# Nanobody substitutions against a Jeotgalibacillus chemotaxis protein

Target, a chemotaxis protein from Jeotgalibacillus (possibly one domain of it): MDNSQKYVIFTSGSEEYAVKIESVLSIEKNEAISPIPHLPDYMLGITNVRGDLLPVLDYEKILGQRTGNEMNHANILVLKTDNLILALRVKEAREILSLSDSSIKEMGLIAYSKANYITGIAQVENRLITLVDPAKMANSLEGMKEVVTYIDKLKTETNAAL

Starting nanobody, numbered sequentially along the chain: QVQLVESGGGLVQAGGSLRLSCAASERIFRFNAMGWFRQAPGKEREFVAAISWDGDSTDYADSVKGRFTISRDNNKNTISLQMNSLKPEDTAVYYCAASLFADDVFDESSADHWGQGTQVTVSS

Co-folded model of the target and the binder:
């Protein structure tokens, strides 16, 4: 039977991507990011969202895209993954769509292991929307375990300083 | 997993009061603006009131300003709607809702988590 689920639609460059709504805790304006040297290139730093310290990852860098204009990043998606809550910086996220299973062509990109977080493509009228699993994306990033450890230390040290 | 559960609806005479509550999961409650919408029979759902995640900012529909008060209780992960000076035109199903978009106007198109609704009936 054809089922429908809600997705948050976001953009990178001129392309559209989607994550399942249950992975999204909030959609924020792009705000100040505190940079941290010597972390992976895809990690921009940390931000404070509603009292929580979150690592900020740049979606364009994760994809290996050239960054065209840094001033065009309007939104941060706060995402629940397997091991942490992270912030994903994207160009824009302003839409939620219900996507039916019949509109989704699932992709098995086993031969391209670095793209395993792309779970399918939805075609909706004139739009092709690439589906992304944020937990698989986070698990696929080199250095992500060190990022998780670092954030855990920051949270512990912040609480202990009080 | 993610649920919004309303309570407190019922029958009341005009001029009376009711207090609605909405329980939310911690994840919704911590990160999202929350609010109330209502739908009378044969009409479209309309905005009633909203409150920011920290409670510092509230917004009300003009038709309820001065009569309704939205509040939040961080200990119980609930929001409440105190409805005073009720009128027959307040009769509706009242829905709790939450929005993922931190900087948008809280309206029906931006609300993406909804409760089941609770009936409020104001008799003349």
């Amino acid at each position: 039977m054809d089922n429908s689920q809600k997705y948050v639609i976001f953009t990178s460059g001129s392309e559209e991507y989607a994550v399942k709504i249950e992975s999204v805790l909030s959609i924020e304006k792009n705000e100040a990011i505190s940079p941290i040297p010597h972390l992976p290139d895809y990690m921009l730093g940390i931000t404070n969202v509603r009292g929580d310290l979150l690592p900020v990852l740049d979606y364009e860098k994760i994809l290996g895209q050239r960054t065209g204009n840094e001033m065009n990043h309007a939104n941060i998606l706060v995402l629940k993954t397997d091991n942490l809550i992270l912030a994903l910086r994207v160009k824009e996220a302003r839409e939620i769509l219900s996507l039916s299973d019949s509109s989704i062509k699932e992709m098995g990109l086993i031969a391209y292991s670095k793209a395993n977080y792309i779970t399918g493509i939805a075609q909706v009228e004139n739009r092709l929307i690439t589906l992304v699993d944020p937990a698989k994306m986070a698990n696929s990033l080199e250095g992500m375990k060190e990022v998780v450890t670092y954030i855990d230390k920051l949270k512990t040290e912040t609480n202990a300083a009080l | 997993q993610v649920q919004l559960v309303e309570s407190g609806g019922g029958l009341v005479q005009a001029g009376g009061s009711l207090r609605l509550s909405c329980a939310a999961s911690e994840r919704i409650f911590r990160f999202n603006a929350m609010g109330w919408f209502r739908q009378a029979p044969g009409k479209e759902r309309e905005f009633v009131a909203a409150i920011s995640w920290d409670g510092d900012s509230t917004d009300y529909a003009d038709s309820v300003k001065g009569r309704f008060t939205i509040s939040r209780d961080n200990n119980k992960n609930t929001i409440s709607l105190q409805m005073n000076s009720l009128k027959p035109e307040d009769t509706a199903v009242y829905y709790c809702a939450a929005s993922l978009f931190a900087d948008d106007v809280f309206d029906e198109s931006s609300a993406d988590h909804w409760g089941q609704g609770t009936q409020v009936t104001v008799s003349s």

All structures and changes in binding described here were computed, not measured.

## F101Y and D103G

Combining F101Y and D103G in the nanobody's CDR3 left predicted binding about the same. F101 had rested against target I27, R94 and I96, and tyrosine kept the two isoleucines but lost R94. Glycine, lacking a side chain, gave up the contact of D103 with target K29. Both lost contacts appeared dispensable, and the starting design remained the reference for comparison.

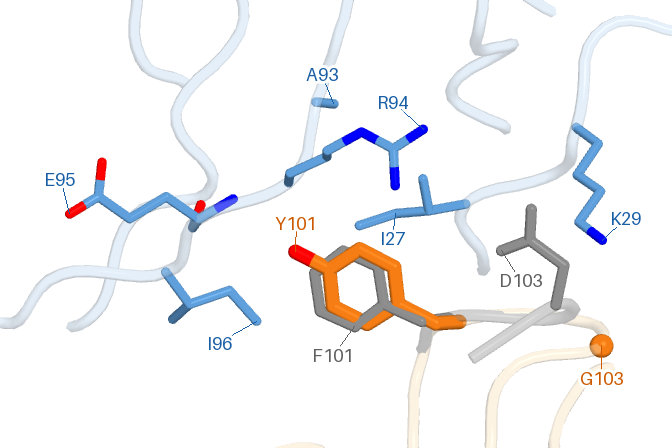
F101Y and D103G near target I27, K29, R94 and I96, with old side chains gray, new ones orange and target residues blue. Only one of the repeated predictions is pictured each time, with dashes for its possible hydrogen bonds; a bond that most other predictions lack is treated as absent in the text.

## A102I and D103E

The CDR3 variant with A102I and D103E was predicted to bind worse. A102 had formed a backbone-to-backbone hydrogen bond with target I27 and touched E28, while D103 lay against K29. Larger side chains may have been awkward so near the target's backbone, but the variant could not be placed reliably, and the cause stayed uncertain.

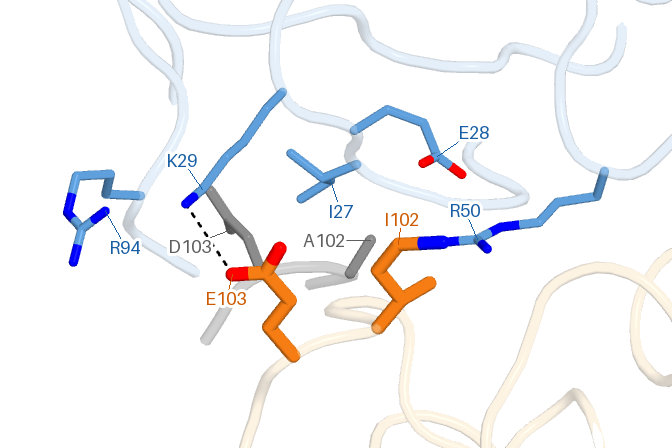
A102I and D103E beside target I27, E28 and K29.

## R30F and G55E

R30F in CDR1 with G55E in CDR2 made little difference to predicted affinity. Phenylalanine traded a salt bridge to target D52 for contacts with L25, D52, L54, V78 and I85, and its backbone bonded to R50. Position 55 stayed clear of the target.

The nanobody also moved: its N-terminus reached target E22, while its F31 lost V49 and the hydrogen bond to R50. Gains and losses may have cancelled, and neither substitution was kept.

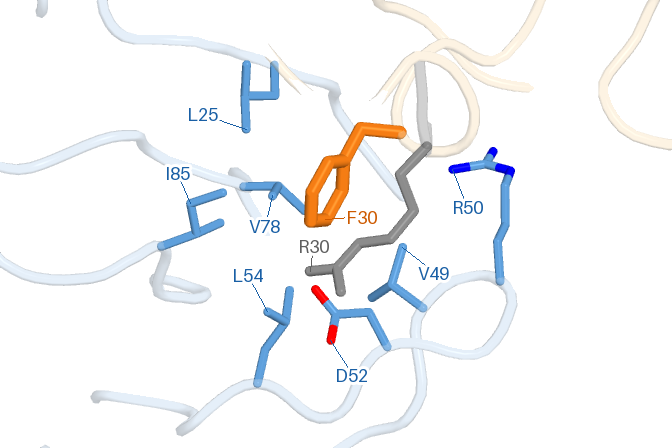
R30F near target L25, D52, L54, V78 and I85, with the old binder overlaid on the new pose.

## N32S and A102L

Pairing N32S in CDR1 with A102L in CDR3 gave a poorer predicted binder, with no dependable model of the complex. Both original residues had bonded to the target's backbone, N32 at L25 and A102 at I27. Serine may have been too short to reach, or leucine too bulky beside E28.

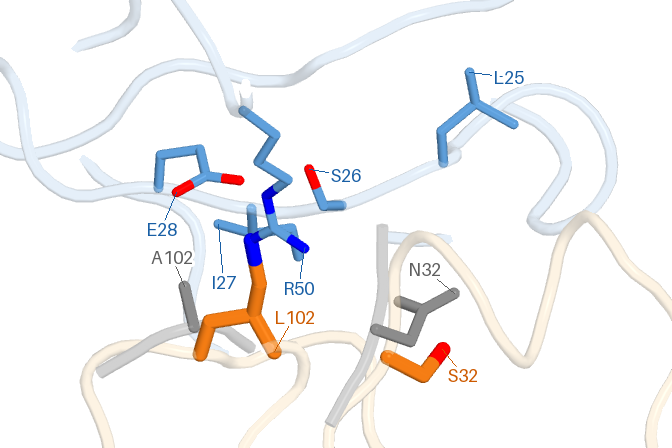
A102L and N32S near target L25, S26, I27 and E28.

## F31D

With F31D alone, predicted affinity fell. The CDR1 phenylalanine had lain against target L25, V49 and R50, its backbone hydrogen-bonded to R50. The variant's placement was uncertain, but a small carboxylate would probably cover this partly hydrophobic patch poorly, and target D52 could repel it.

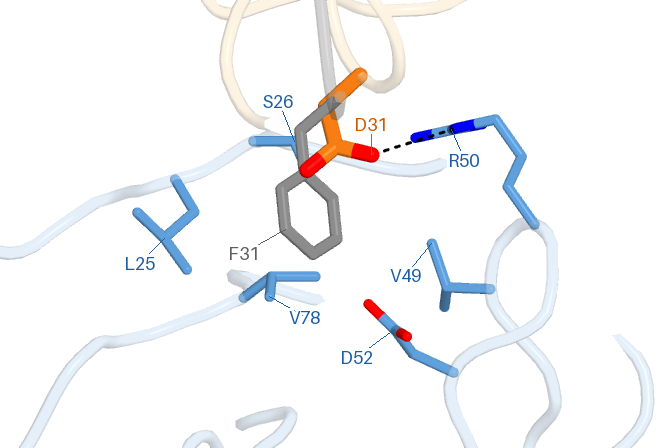
F31D among target L25, V49, R50 and D52.

## L100E and F101Y

The CDR3 substitutions L100E and F101Y ranked worse and yielded no trustworthy binding geometry. L100 had nestled among target I21, V24 and I27, sharing a backbone hydrogen bond with I27. Since F101Y had been tolerated alongside D103G, the likelier cause was glutamate, whose charge is costly to bury among aliphatic side chains.

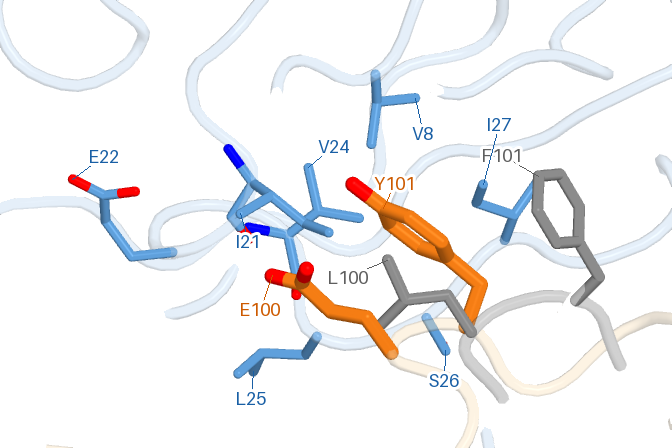
F101Y and L100E near target I21, V24 and I27, with the variant overlaid on the earlier design's pose.

## F31R and F101M

Together, F31R in CDR1 and F101M in CDR3 were expected to hurt binding. They removed one aromatic ring from target L25, V49 and R50, and another from I27, R94 and I96. Arginine might have been repelled by R50, and methionine is more flexible than a ring, but without a credible pose their effects remained speculative.

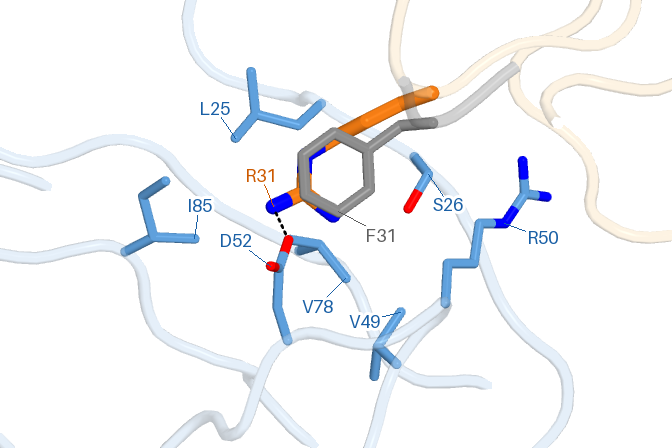
F31R beside target L25, V49, R50 and D52.

## D112S

The single CDR3 substitution D112S was predicted to bind far better. Aspartate had pressed against hydrophobic target I96, whereas serine made a hydrogen bond from its backbone to target K6. Binder F31 also gained contact with target S26. Removing a charge from a nonpolar surface plausibly lowered the cost of shedding water and let the loop settle. This variant became the reference.

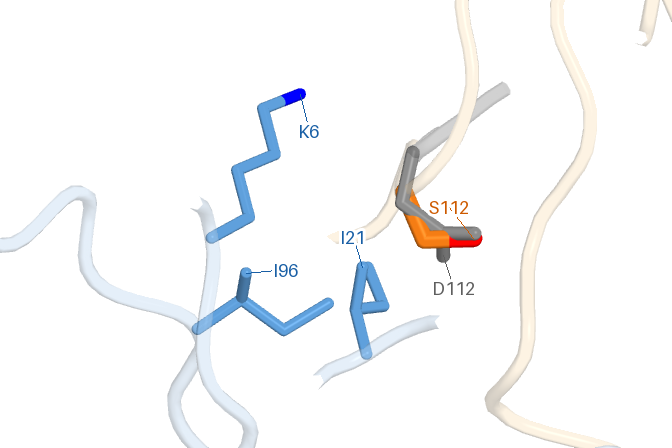
D112S near target K6, I21 and I96.

## R30V and N32V

Introducing R30V and N32V into CDR1 lowered predicted affinity. V30 touched target L25 in place of the salt bridge to D52. V32 only grazed S26 and R50, and its nonpolar side chain could not reproduce the hydrogen bond of asparagine to the L25 backbone. Binder F31 also lost target S26. The missing N32 bond was a plausible cause, though it was not tested separately.

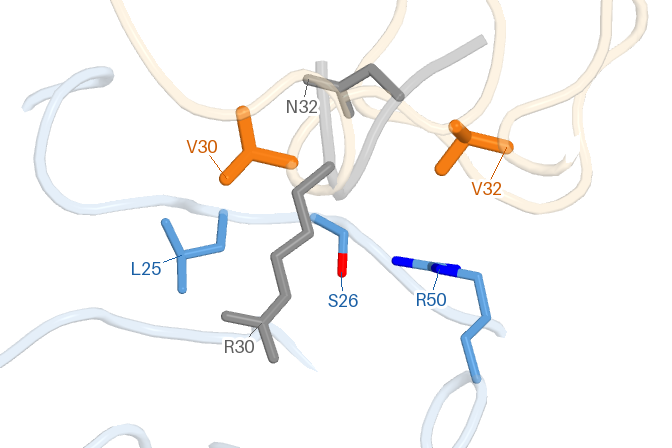
R30V and N32V near target L25, S26 and R50, with the old binder overlaid on the new pose.

## D103H

D103H in CDR3 ranked level with the reference and was not adopted. Histidine preserved the contact with target K29 and removed a negative charge close to target E28. The absence of any benefit suggested that this repulsion had been weak, as it often is where water can screen the charges.

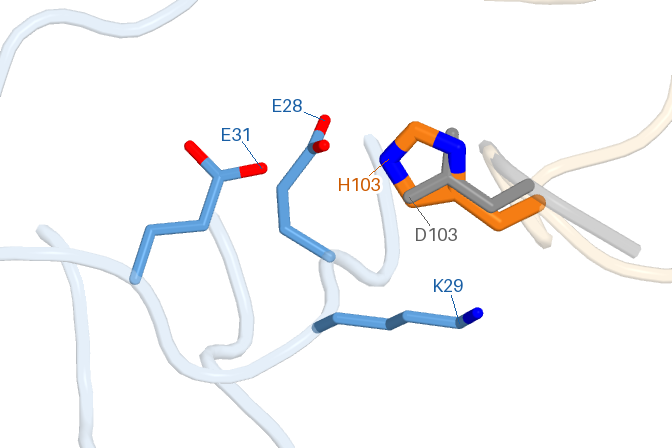
D103H beside target E28 and K29.

## D54S and S112D

The variant combining D54S in CDR2 with S112D in CDR3 was a far poorer predicted binder, and its position on the target was unresolved. D54 had made no lasting contact, whereas S112 had bonded to target K6. Undoing the favorable D112S substitution probably explained much of the decline, although D54S may have contributed.

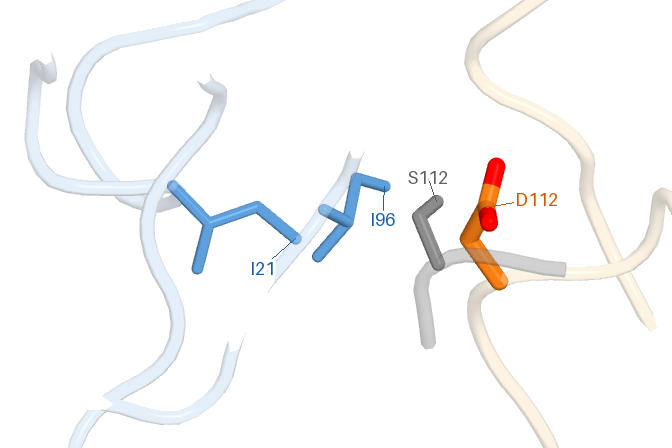
S112D near target I21 and I96.

## R27V

Predicted binding was essentially unchanged by R27V in CDR1. Valine kept the contact with target L25 and removed a positive charge near K80, but gave up a hydrogen bond to the E22 backbone. Binder A102 also lost target E28. These effects may have balanced, and the reference kept its arginine.

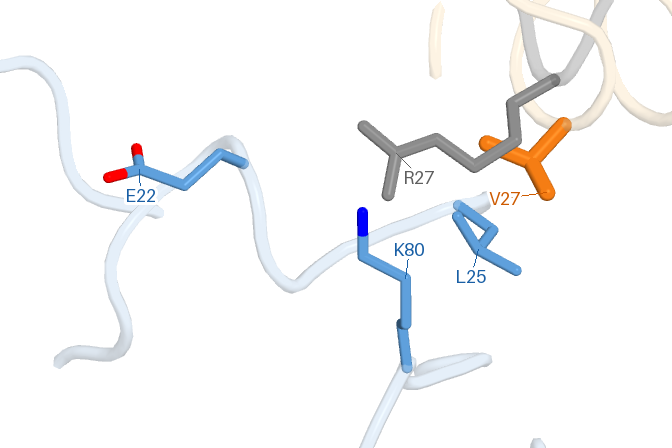
R27V near target E22, L25 and K80.

## F31Y and L100I

F31Y in CDR1 together with L100I in CDR3 was predicted to bind better. Tyrosine retained the ring's contacts with target L25, S26, V49 and R50, reached V78, and added a hydrogen bond to D52. Isoleucine lost L25 but kept I21, V24 and the contact and backbone bond with I27.

A hydroxyl suits a hydrophobic patch with an acidic rim, so Y31 offered the more evident explanation, though neither substitution was tested alone. Both entered the reference.

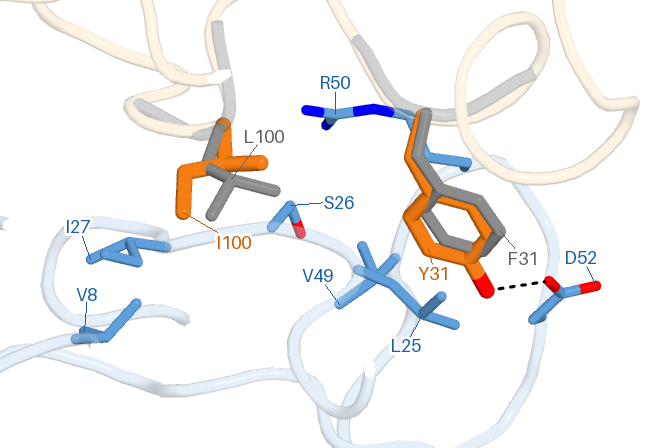
F31Y and L100I near target L25, I27, V49, R50 and D52.

## R27A and F101L

With R27A in CDR1 and F101L in CDR3, the design ranked worse. Alanine still touched target L25 but no longer K80. Leucine retained only I27, losing R94 and I96, and neighboring binder A102 lost its backbone bond to I27 and its contact with E28. Small gains at target D52 and L25 did not compensate. Because position 27 had tolerated valine, the missing ring at 101 seemed the likelier cause.

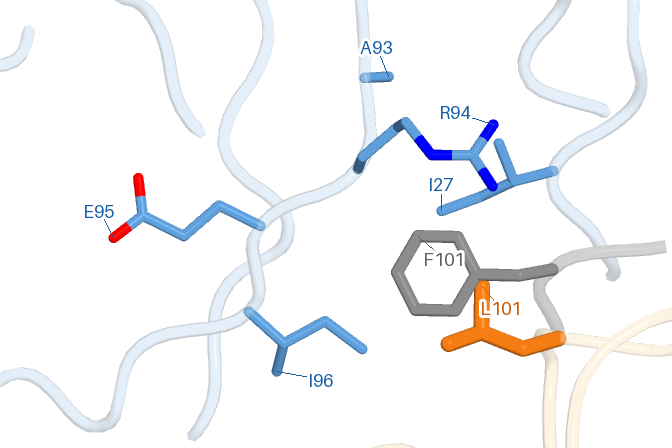
F101L near target I27, R94 and I96.

## A102I and S112P

Predicted affinity fell when A102I and S112P were combined in CDR3. I102 kept the backbone bond to target I27 and touched S26 and E28, so the larger residue could be accommodated. Proline, which constrains the backbone, lay against target I21 and lost the bond to K6. Binder Y31 also parted from target R50, to which binder R30 now bonded, and binder H113 left I21. Either substitution could have caused this rearrangement.

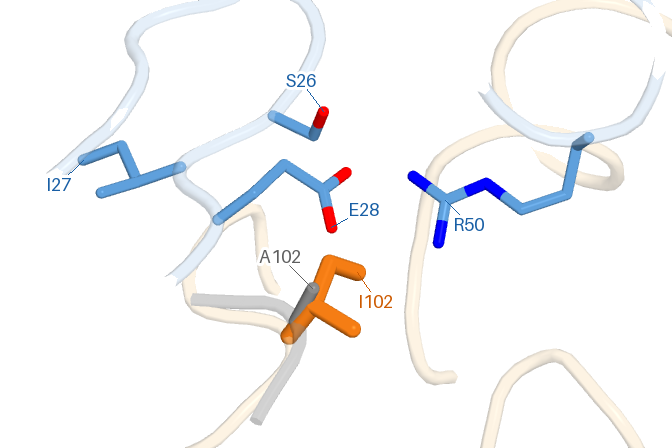
A102I beside target S26, I27 and E28.

## R27K and R30S

The CDR1 pair R27K and R30S was expected to help binding. Lysine kept target L25 and exchanged contact with positively charged K80 for I85, against which its aliphatic stem could rest. Serine merely brushed R50, giving up the salt bridge to D52. That bridge was evidently dispensable here, perhaps because binder Y31 also engaged D52. The contacts did not fully explain the gain, and both substitutions were carried forward.

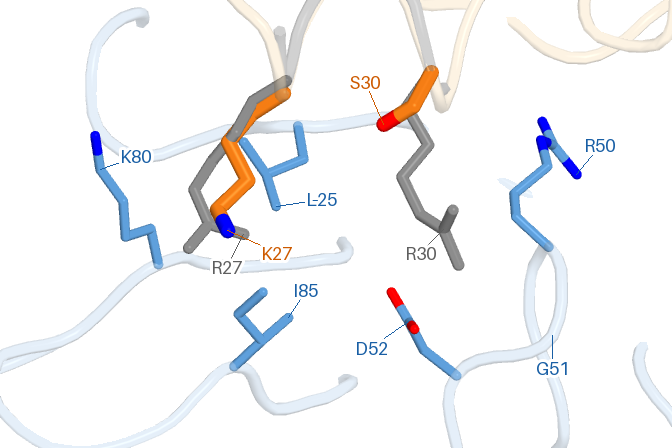
R27K and R30S near target L25, R50, D52, K80 and I85.

## I100V

I100V in CDR3 produced a poorer predicted binder. Valine, one carbon smaller, kept target V24 and I27 and gained S26, but no longer reached I21. Binder F101 lost target I96, and binder A102 lost its backbone bond to I27 and its contact with E28. New backbone bonds from binder E108 and A111 to target K6 did not make up the difference. An underfilled hydrophobic site probably unsettled the loop.

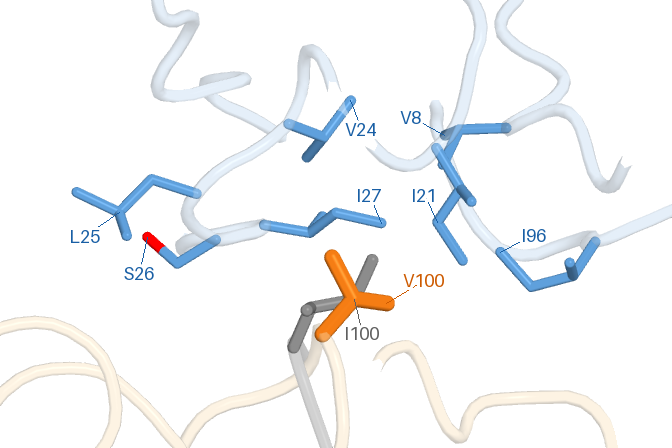
I100V among target I21, V24, S26 and I27.

## I100V and S112D

Combining I100V with S112D in CDR3 was predicted to bind far worse. V100 held only target I27, while D112 lost the bond to K6 and placed its charge against hydrophobic I21. Binder K27 left target L25 and I85, although binder V2 and E26 made new contacts. The decline exceeded that from I100V alone, again suggesting that aspartate was unsuitable at 112.

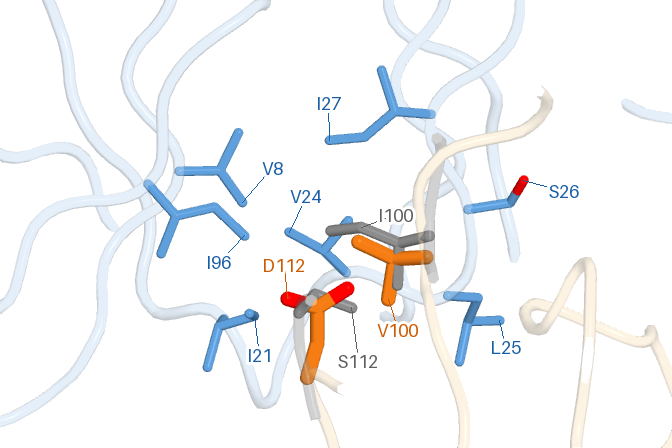
I100V and S112D near target I21, V24 and I27.

## The resulting design and the target's preferences

The best design carried R27K, R30S, F31Y, L100I and D112S. It was predicted to bind far better than the starting nanobody, with a confidently modelled interface.

Final sequence: QVQLVESGGGLVQAGGSLRLSCAASEKIFSYNAMGWFRQAPGKEREFVAAISWDGDSTDYADSVKGRFTISRDNNKNTISLQMNSLKPEDTAVYYCAASIFADDVFDESSASHWGQGTQVTVSS

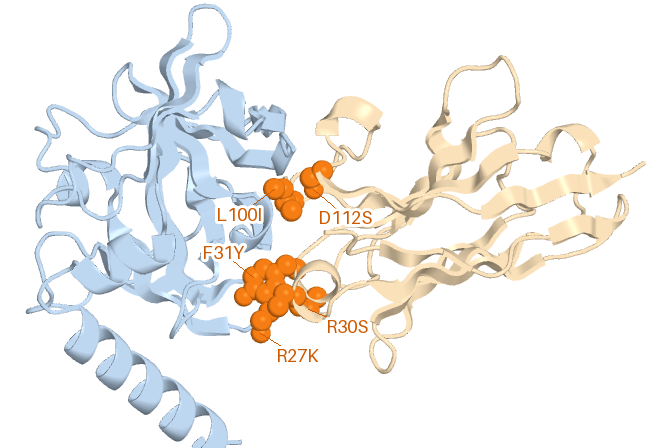
The final complex, with the target pale blue, the binder pale orange and side chains that differ from the start shown as orange spheres.

The predictions favored a CDR3 that bonded to the backbone of target I27 through positions 100 and 102 while covering the surrounding hydrophobic surface. Position 100 suited isoleucine or leucine, large enough to reach target I21 and V24. Position 101 suited an aromatic ring over I27 and I96. Alanine was the safest choice at 102, although larger residues were tested only in pairs. The clearest gain came from small, neutral serine at 112, near target K6.

In CDR1, the predictions favored an aromatic residue at 31 against target L25, V49 and R50, with tyrosine also reaching D52. They supported keeping N32, which bonded to the L25 backbone. Lysine at 27 with serine at 30 ranked best, but those positions, like 103, accepted varied side chains. W53 in CDR2 lay against target R50 and was never varied.

The changes to avoid were charged residues at 31 or 100, valine at 100, loss of the ring at 101 and, above all, aspartate at 112.